The target is a pyridoxamine 5'-phosphate oxidase N-terminal domain-containing protein from Actinomycetota, and the binder is a 63-residue miniprotein. The complex structures and the verdicts on binding below are all computer predictions; nothing here was measured in a laboratory.

Target sequence: MNAPRVEQPVMPGYGVETPEWRGLPWEWAAERLVGTRNYWVVTASATGQPHSLPVWGVWHDAEQRFMFSCAHGSKKARNLASNPQMAFTNDDTVECVSVQGTAALVAEPARLSEWVDRYVAKYGAEVGPELGDFVRQNAVYEVTPSLAFSVIERADEFATRATRWRFAP

Starting binder sequence: MGKFEALLQLQEYLADPGKIKEAKKLFQEIKKKEKDDPNVIFLAYTILFDTVDGPEKEEVLKN

Here is the predicted structure of the unmutated complex.
Amino acid sequence: MNAPRVEQPVMPGYGVETPEWRGLPWEWAAERLVGTRNYWVVTASATGQPHSLPVWGVWHDAEQRFMFSCAHGSKKARNLASNPQMAFTNDDTVECVSVQGTAALVAEPARLSEWVDRYVAKYGAEVGPELGDFVRQNAVYEVTPSLAFSVIERADEFATRATRWRFAP
Amino acid sequence: MGKFEALLQLQEYLADPGKIKEAKKLFQEIKKKEKDDPNVIFLAYTILFDTVDGPEKEEVLKN
């Protein structure tokens, strides 16, 4: 899987179109996605009402995919059934990574087991041995990213390090 | 009932408008039993907030 393409953002009036611009490599973003314990997930209803709630999740950098789970009857599940477009972010607003993409239910048993194993590897020691069975009974979503964005909230880095990453279709 | 079985039952009750009283009872039991396990508490609250809104959510949160 090739790293997503590094792009200079266009944000008129914010000074990010500076010639001193040096894009952040994808590895900078990947480290933060891998290292995040709690993610904010944003979905929207059929009428566009946003819903934002923290989740546990897994970023698998080699595949460039994100996984999370929720109850089958949840607002996230209802929103994603009518509108698969969504976003997720790490939990650091100073060195933020915001990712948008589309979510799909994981239905294939072997793929589900791969995701559950990764999820248990990340959280199972802290949360307990029955975590995998719990997750298998929930809705499990795989997110295919399209675009990611970062700013660094420090004066010397805001304009020069603001970065977009564009994923292949 | 183990902690994950209780969370799954909570999900079922919250998905059924006719079971909000059962959801409240179970949610309050989970809060008391698991008060020292922040992971279970996190899951219980996020399940609640992700499933119901307005008067049903307020009813479940009341002691």

In the starting model, the binder lies on the target through its first and third helices. On helix 1, Phe4, Leu7 and Leu8 pack around the target's Phe134, Lys3 hydrogen-bonds to the backbone of the target's Val127, and Gln11 reaches the target's Ala71 and Asn138. On helix 3, Asn39, Phe42 and Leu43 gather around the target's Trp56, while Asp50 forms a salt bridge with the target's Lys76. Just past that helix, Asp53 pairs with the target's Lys75. Each candidate below is compared with the baseline, the best design so far, and replaces it only if its predicted binding is stronger.

Q: The first candidate is Glu22Lys + Asn63Asp. Glu22 sits on helix 2 and Asn63 is the last residue of the chain; neither has a steady contact with the target. Can mutations this far from the interface matter?

A: The calculation strongly disfavors the pair, and the baseline stays. Lys22 and Asp63 still make no steady contact, and the binder's Phe49 even gains packing against the target's Leu53. The contacts do not explain so large a drop.

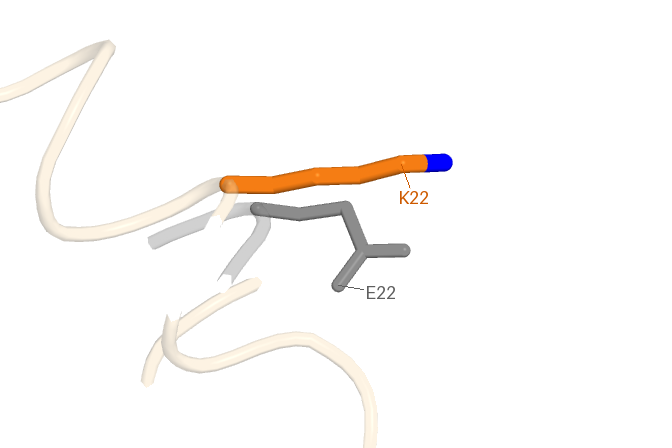
Close-up of Glu22Lys, with the old side chain in gray, the new one in orange and target residues in blue wherever they appear; here none is close enough to be drawn. Throughout, dashed lines are the polar contacts of just the one model drawn; the text goes by what most predictions agree on, which may be fewer bonds.

Q: Next comes Ala44Leu + Phe49Tyr, both on helix 3. Ala44 has no steady target contact, while the backbone of Phe49 hydrogen-bonds to the target's Lys75. What does a larger residue at 44 and a hydroxyl at 49 do?

A: Predicted binding is weaker, so the baseline is kept. Leu44 still touches nothing steadily. Tyr49 only grazes the target's His51 and Leu53, and the backbone hydrogen bond is gone. With two mutations made together, the loss cannot be assigned to either.

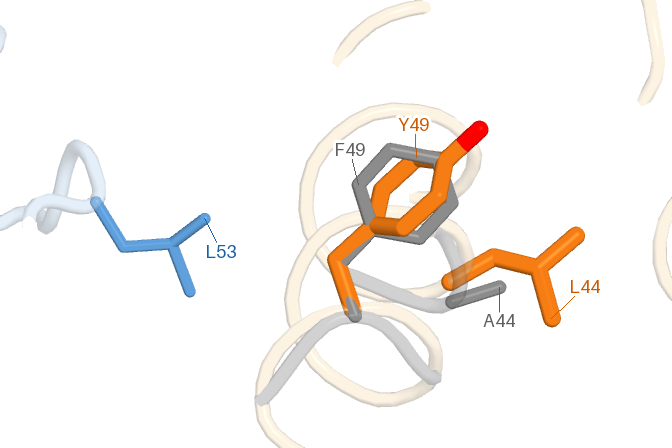
Close-up of Phe49Tyr and Ala44Leu, with the target's Leu53 drawn.

Q: What if Ala44Leu is made alone? The old alanine has no steady target contact to lose.

A: This candidate too is disfavored by the calculation, and the baseline is unchanged. Leu44 makes no steady contact, though the binder's Val52 now packs against the target's Arg78. Nothing in the contacts accounts for the decline.

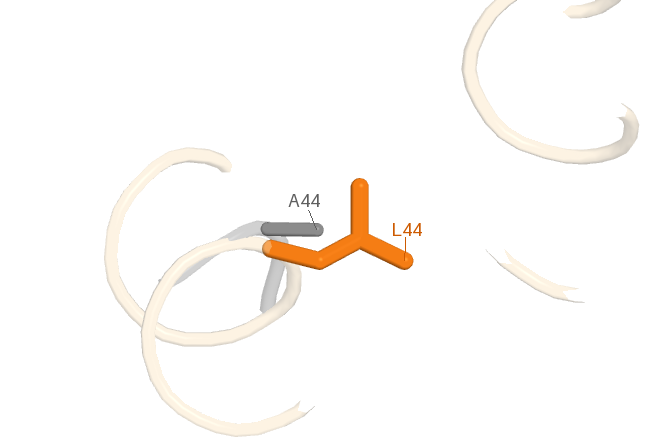
Close-up of Ala44Leu, with no target residue close enough to be drawn.

Q: Now Lys3Arg + Asp50Glu, two swaps that each keep the charge. The side chain of Lys3 hydrogen-bonds to the backbone of the target's Val127. Asp50, on helix 3, packs on the target's Leu53, Ser74 and Lys76, forms a salt bridge with Lys76, and hydrogen-bonds to the backbone of Lys75 and Lys76. Is matching charge enough?

A: The modelled interaction gets much weaker, and the baseline holds. Arg3 keeps the bond to Val127. Glu50 keeps its packing and salt bridge but loses the side-chain hydrogen bonds to the target's backbone. Glutamate's extra length may suit this spot less well, though the change at 3 could also contribute.

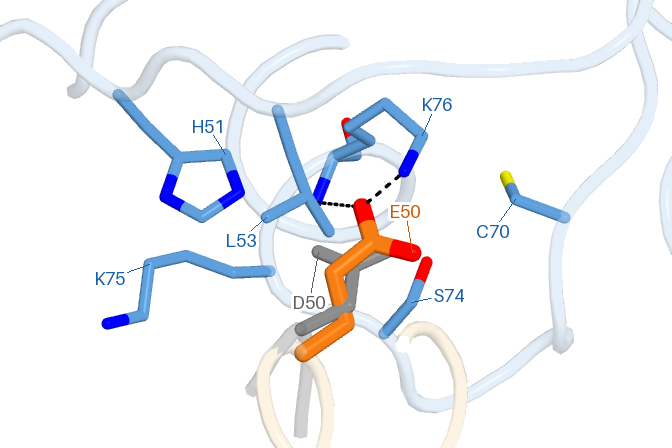
Close-up of Asp50Glu, with the target's His51, Leu53, Cys70, Ser74, Lys75 and Lys76 drawn.

Q: Thr51Phe places a large aromatic ring near the end of helix 3. The threonine brushes the target's Gly73, Ser74, Lys75 and Arg78 only lightly. Does more surface help?

A: Predicted binding is weaker, and the baseline remains. Yet Phe51 packs on the target's Ala71, Gly73 and Ser74, Phe49 gains packing on Leu53, and Asp50 gains a hydrogen bond to Ser74. The contacts look richer, so they do not explain the result.

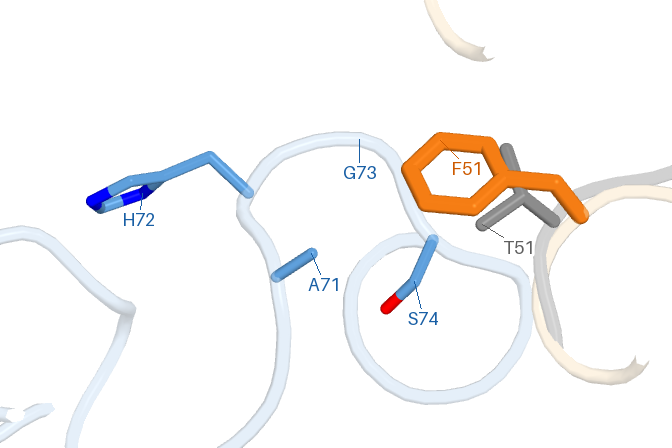
Close-up of Thr51Phe, with the target's Ala71, His72, Gly73 and Ser74 drawn.

Q: Phe42Glu trades an aromatic ring for a negative charge. Phe42, on helix 3, packs on the target's Pro54 and Trp56, and the target's Arg37 is nearby. Can a salt bridge replace the packing?

A: The calculation disfavors this candidate by a wide margin, leaving the baseline in place. Glu42 does form a salt bridge with Arg37, but the packing disappears, and Asp50 loses its hydrogen bond to the backbone of Lys76. A charged side chain is probably a poor partner for a surface of proline and tryptophan.

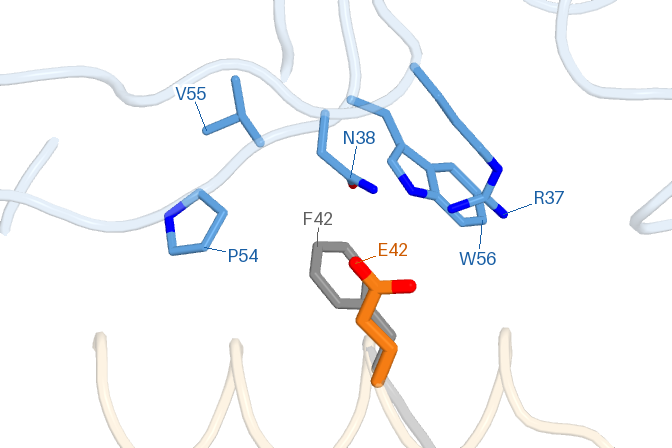
Close-up of Phe42Glu, with the target's Arg37, Asn38, Pro54, Val55 and Trp56 drawn.

Q: Lys3Tyr tests the start of helix 1, where the lysine side chain hydrogen-bonds to the backbone of the target's Val127. Will tyrosine, which can also hydrogen-bond, serve as well?

A: Predicted binding is far weaker, and the baseline stands. Tyr3 keeps the hydrogen bond, and the binder's Asn39 gains one to the target's Glu126. The listed contacts therefore give no reason for the large loss.

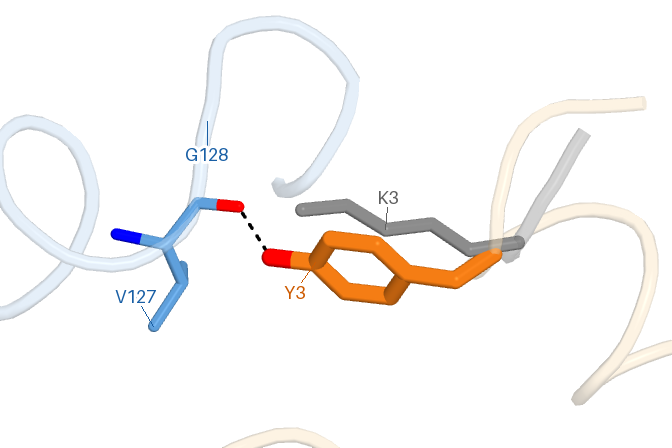
Close-up of Lys3Tyr, with the target's Val127 and Gly128 drawn.

Q: Consider Ile20Leu + Val52Lys. Ile20 is on helix 2 without a steady target contact; Val52, in the loop after helix 3, lightly touches the target's Lys75. What should a subtle swap and a new positive charge do?

A: The modelled interaction gets stronger, and both mutations enter the baseline. Leu20 still makes no steady contact, and Lys52 touches Lys75 as lightly as valine did. The contacts leave the gain unexplained, and the two mutations cannot be separated.

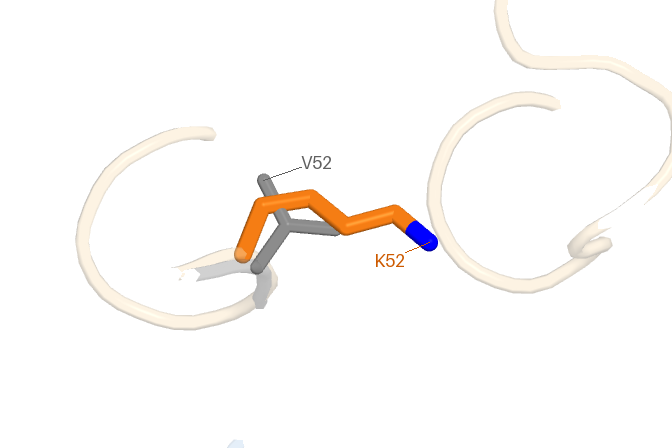
Close-up of Val52Lys, with no target residue close enough to be drawn.

Q: On this new baseline, take Leu8Met + Leu43Phe + Asp50Ser. Leu8 packs on the target's Phe134 and Gln137, and Leu43 on Trp56. Asp50 has its packing, salt bridge and backbone hydrogen bonds, plus one to the target's His51. What follows from changing all three?

A: A large predicted loss, so the baseline is retained. Met8 keeps the leucine's contacts, and Phe43 adds Phe134 to Trp56. Ser50 keeps only the backbone-to-backbone hydrogen bond with Lys75. Phe49 gains packing on Leu53 but loses its own backbone bond to Lys75. Serine carries no charge and cannot form the salt bridge, which may contribute, but three mutations moved at once.

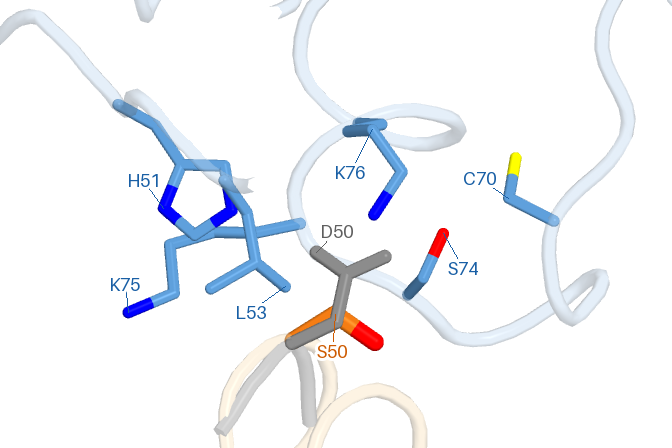
Close-up of Asp50Ser, with the target's His51, Leu53, Cys70, Ser74, Lys75 and Lys76 drawn.

Q: Lys3Met + Phe42Thr removes a hydrogen-bonding side chain and an aromatic one. Lys3 bonds to the backbone of the target's Val127; Phe42 packs on the target's Pro54, Val55 and Trp56. Does the interface survive?

A: The candidate is heavily disfavored by the calculation, and the baseline persists. The model cannot place this binder with confidence, so there are no new contacts to interpret. Methionine cannot offer lysine's hydrogen bond, and threonine is much smaller than phenylalanine; either loss, or both, could matter.

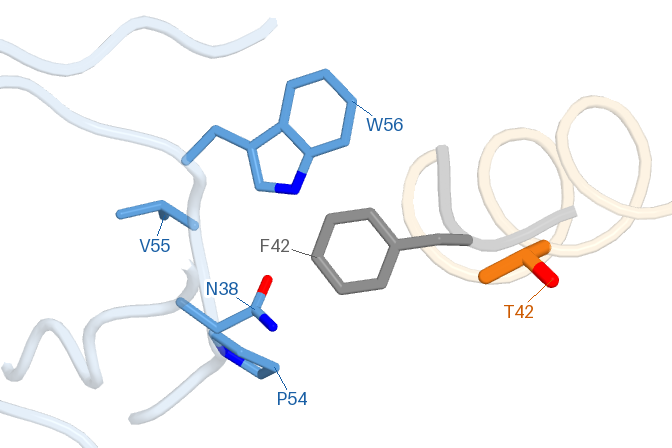
Close-up of Phe42Thr, with the target's Asn38, Pro54, Val55 and Trp56 drawn.

Q: Ala44Leu returns, now alongside Leu20 and Lys52. Ala44 still has no steady target contact. Does the new background change the verdict?

A: It does: predicted binding is stronger, and Leu44 joins the baseline. The leucine again makes no steady contact with the target. The same mutation was unfavorable in the starting design, so its effect appears to depend on the surrounding sequence, in a way the contacts do not show.

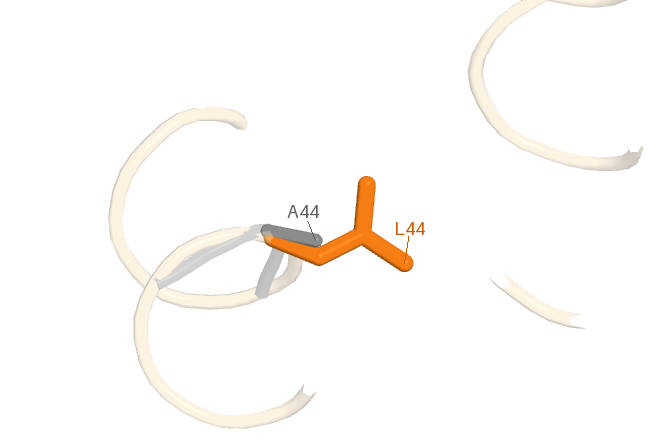
Close-up of Ala44Leu in the newer baseline, with no target residue close enough to be drawn.

Q: Gln9Lys + Glu34Tyr + Thr51Phe combines two residues without steady target contacts, on helices 1 and 2, with a familiar mutation on helix 3. Thr51 lightly touches the target's Gly73, Lys75 and Arg78. How does the trio fare?

A: It is favored by the calculation, and all three mutations are carried forward. Phe51 packs on the target's Ala71, Gly73 and Ser74. Asn39 gains packing on Glu126 and Asp50 a hydrogen bond to Ser74, while Thr46 loses packing on Leu53 and Phe49 its backbone bond to Lys75. The ring's added surface may help, but Thr51Phe alone was unfavorable earlier, so its partners or the background may be decisive.

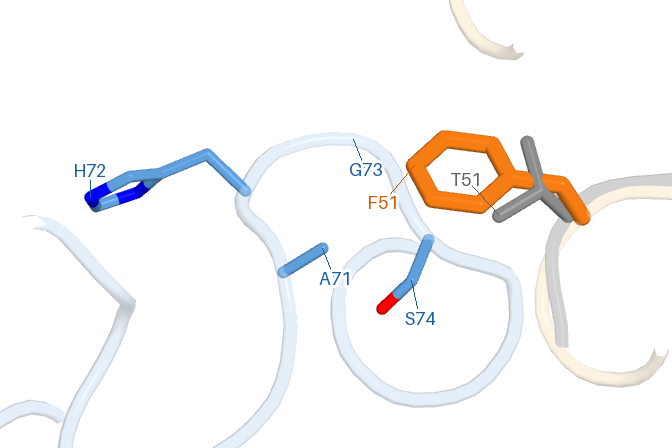
Close-up of Thr51Phe in the newer baseline, with the target's Ala71, His72, Gly73 and Ser74 drawn.

Q: With Phe4Tyr + Phe51Met, one ring gains a hydroxyl and another becomes a flexible chain. Phe4 packs on the target's Val127, Glu130, Leu131 and Phe134; Phe51 packs on Ala71, Gly73 and Ser74. Which way does the balance tip?

A: Toward weaker predicted binding; the baseline keeps its place. Tyr4 retains the packing and adds a hydrogen bond to the backbone of Val127, but Met51 packs only on Ser74. Leu43 gains Phe134, Thr46 gains Leu53, and Phe49 regains its backbone bond to Lys75. The reduced contact at 51 may outweigh these gains, though the pair does not isolate it.

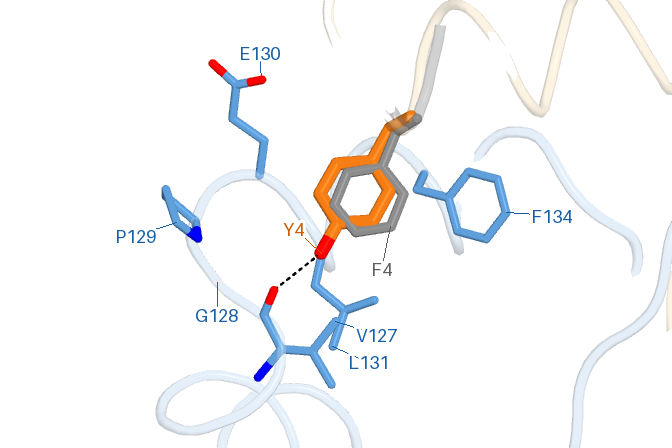
Close-up of Phe4Tyr, with the target's Val127, Gly128, Pro129, Glu130, Leu131 and Phe134 drawn.

Q: Phe42Val keeps position 42 greasy but makes it smaller. The phenylalanine packs on the target's Pro54, Val55 and Trp56. Is being hydrophobic sufficient?

A: The modelled interaction gets much weaker, and the baseline is untouched. Val42 has no steady target contact. Valine is probably too small to replace the ring's packing.

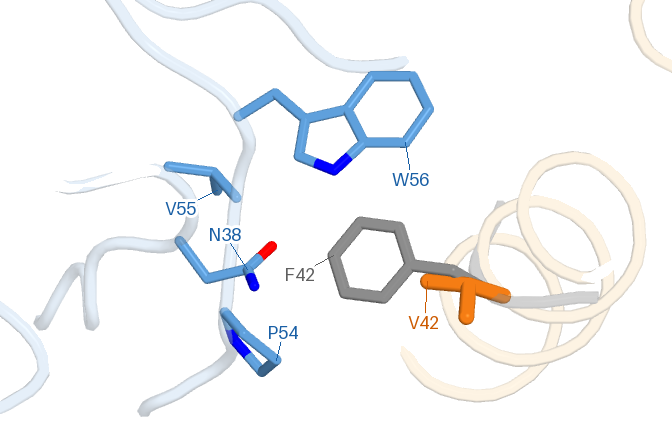
Close-up of Phe42Val, with the target's Asn38, Pro54, Val55 and Trp56 drawn.

Q: Asp50Ser now appears alone. Asp50 packs on the target's Leu53, Ser74 and Lys76, forms the salt bridge with Lys76, and hydrogen-bonds to Ser74 and the backbone of Lys75 and Lys76. Can a small polar residue cover this?

A: Predicted binding drops sharply, and the baseline continues. Ser50 keeps the backbone-to-backbone bond with Lys75 and a hydrogen bond to Lys76, but loses the packing and the salt bridge. The missing negative charge is a likely reason.

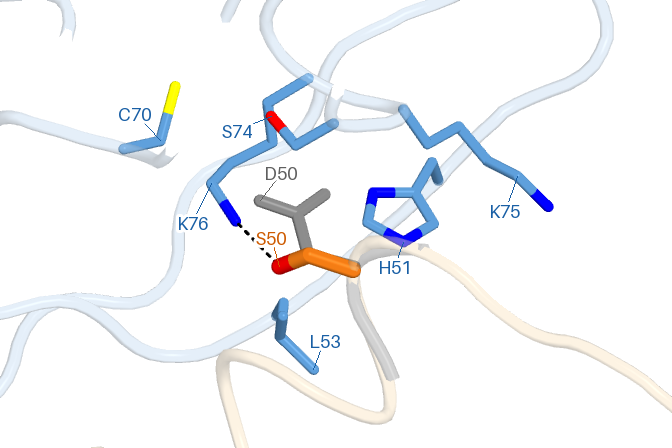
Close-up of Asp50Ser in the newer baseline, with the target's His51, Leu53, Cys70, Ser74, Lys75 and Lys76 drawn.

Q: Leu8Asp + Asp50Glu puts a charge where leucine packs on the target's Phe134 and Gln137, and lengthens the acid that pairs with Lys76. Is either tolerated?

A: Together they are strongly disfavored by the calculation, and the baseline endures. No confident placement emerges, so the new contacts cannot be read. A charge facing Phe134 is likely unfavorable, but the pair does not show how much each mutation costs.

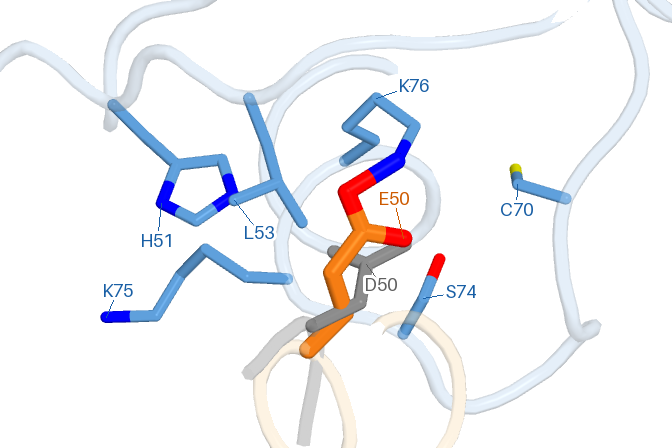
Close-up of Asp50Glu in the newer baseline, with the target's His51, Leu53, Cys70, Ser74, Lys75 and Lys76 drawn.

Q: Phe4Tyr + Gln11Val + Thr46Val touches both binding helices. Phe4 packs on the target's Val127, Glu130, Leu131 and Phe134; Gln11 packs on Ala71 and hydrogen-bonds to Asn138; Thr46 packs on Pro54. What happens?

A: Predicted binding is far weaker, so the baseline does not change. Tyr4 loses Val127, Val11 keeps Ala71 but not the bond to Asn138, and Val46 only skims Leu53, Pro54 and Lys76. Leu43 gains Phe134, while Asn39 loses Glu126. Valine's side chain cannot hydrogen-bond, a plausible part of the loss, but the three effects are not separated.

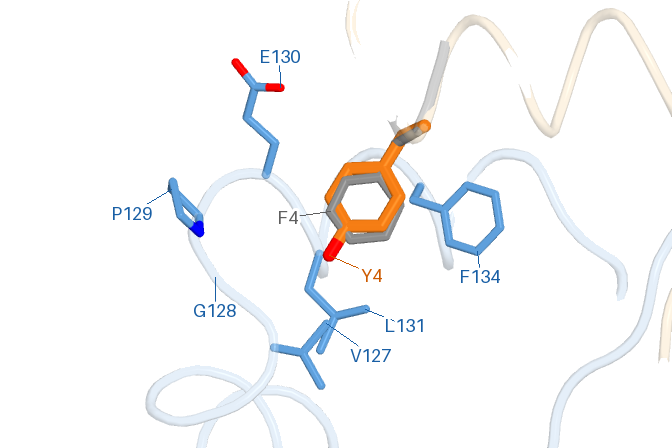
Close-up of Phe4Tyr in the three-mutation candidate, with the target's Val127, Gly128, Pro129, Glu130, Leu131 and Phe134 drawn.

The best design overall is therefore the last baseline, carrying Gln9Lys, Ile20Leu, Glu34Tyr, Ala44Leu, Thr51Phe and Val52Lys. Its predicted binding is far stronger than that of the starting design.

Final binder sequence: MGKFEALLKLQEYLADPGKLKEAKKLFQEIKKKYKDDPNVIFLLYTILFDFKDGPEKEEVLKN

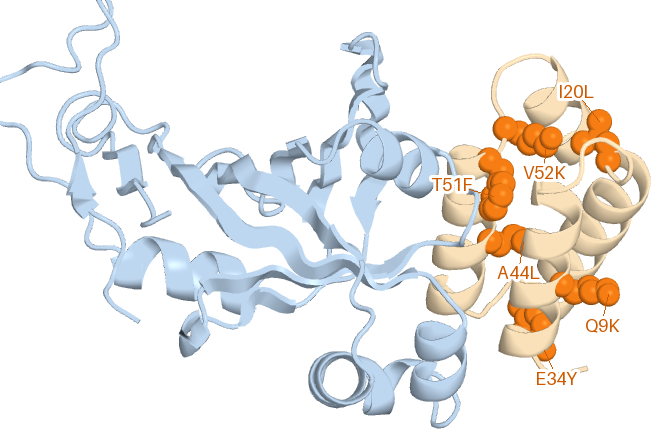
The whole final complex, with the target in pale blue, the binder in pale orange, and the side chains that differ from the start as orange spheres.

What does this target want from a binder? The predictions favor a large aromatic at position 42, against the target's Pro54, Val55 and Trp56: glutamate and valine each fail there alone. They favor aspartate at 50, beside Lys76, since serine alone costs a great deal; glutamate also does badly, but only in company. Lysine suits position 3: tyrosine alone is much worse despite keeping the hydrogen bond, and arginine and methionine appear only in losing pairs.

Around Phe134, the favored side chains are greasy ones, Phe4, Leu7 and Leu8; a charge at 8 is best avoided, though that was tested only in a pair. Gln11, which can both pack and hydrogen-bond, seems worth keeping, with similar doubt. Asn39, near Arg37 and Trp56, and Asp53, paired with Lys75, stay unchanged throughout, so their value is inferred from contacts alone. Phenylalanine at 51 is favored only in the later background. Finally, residues away from the interface can shift the prediction either way, so they deserve testing in the current background rather than being assumed neutral.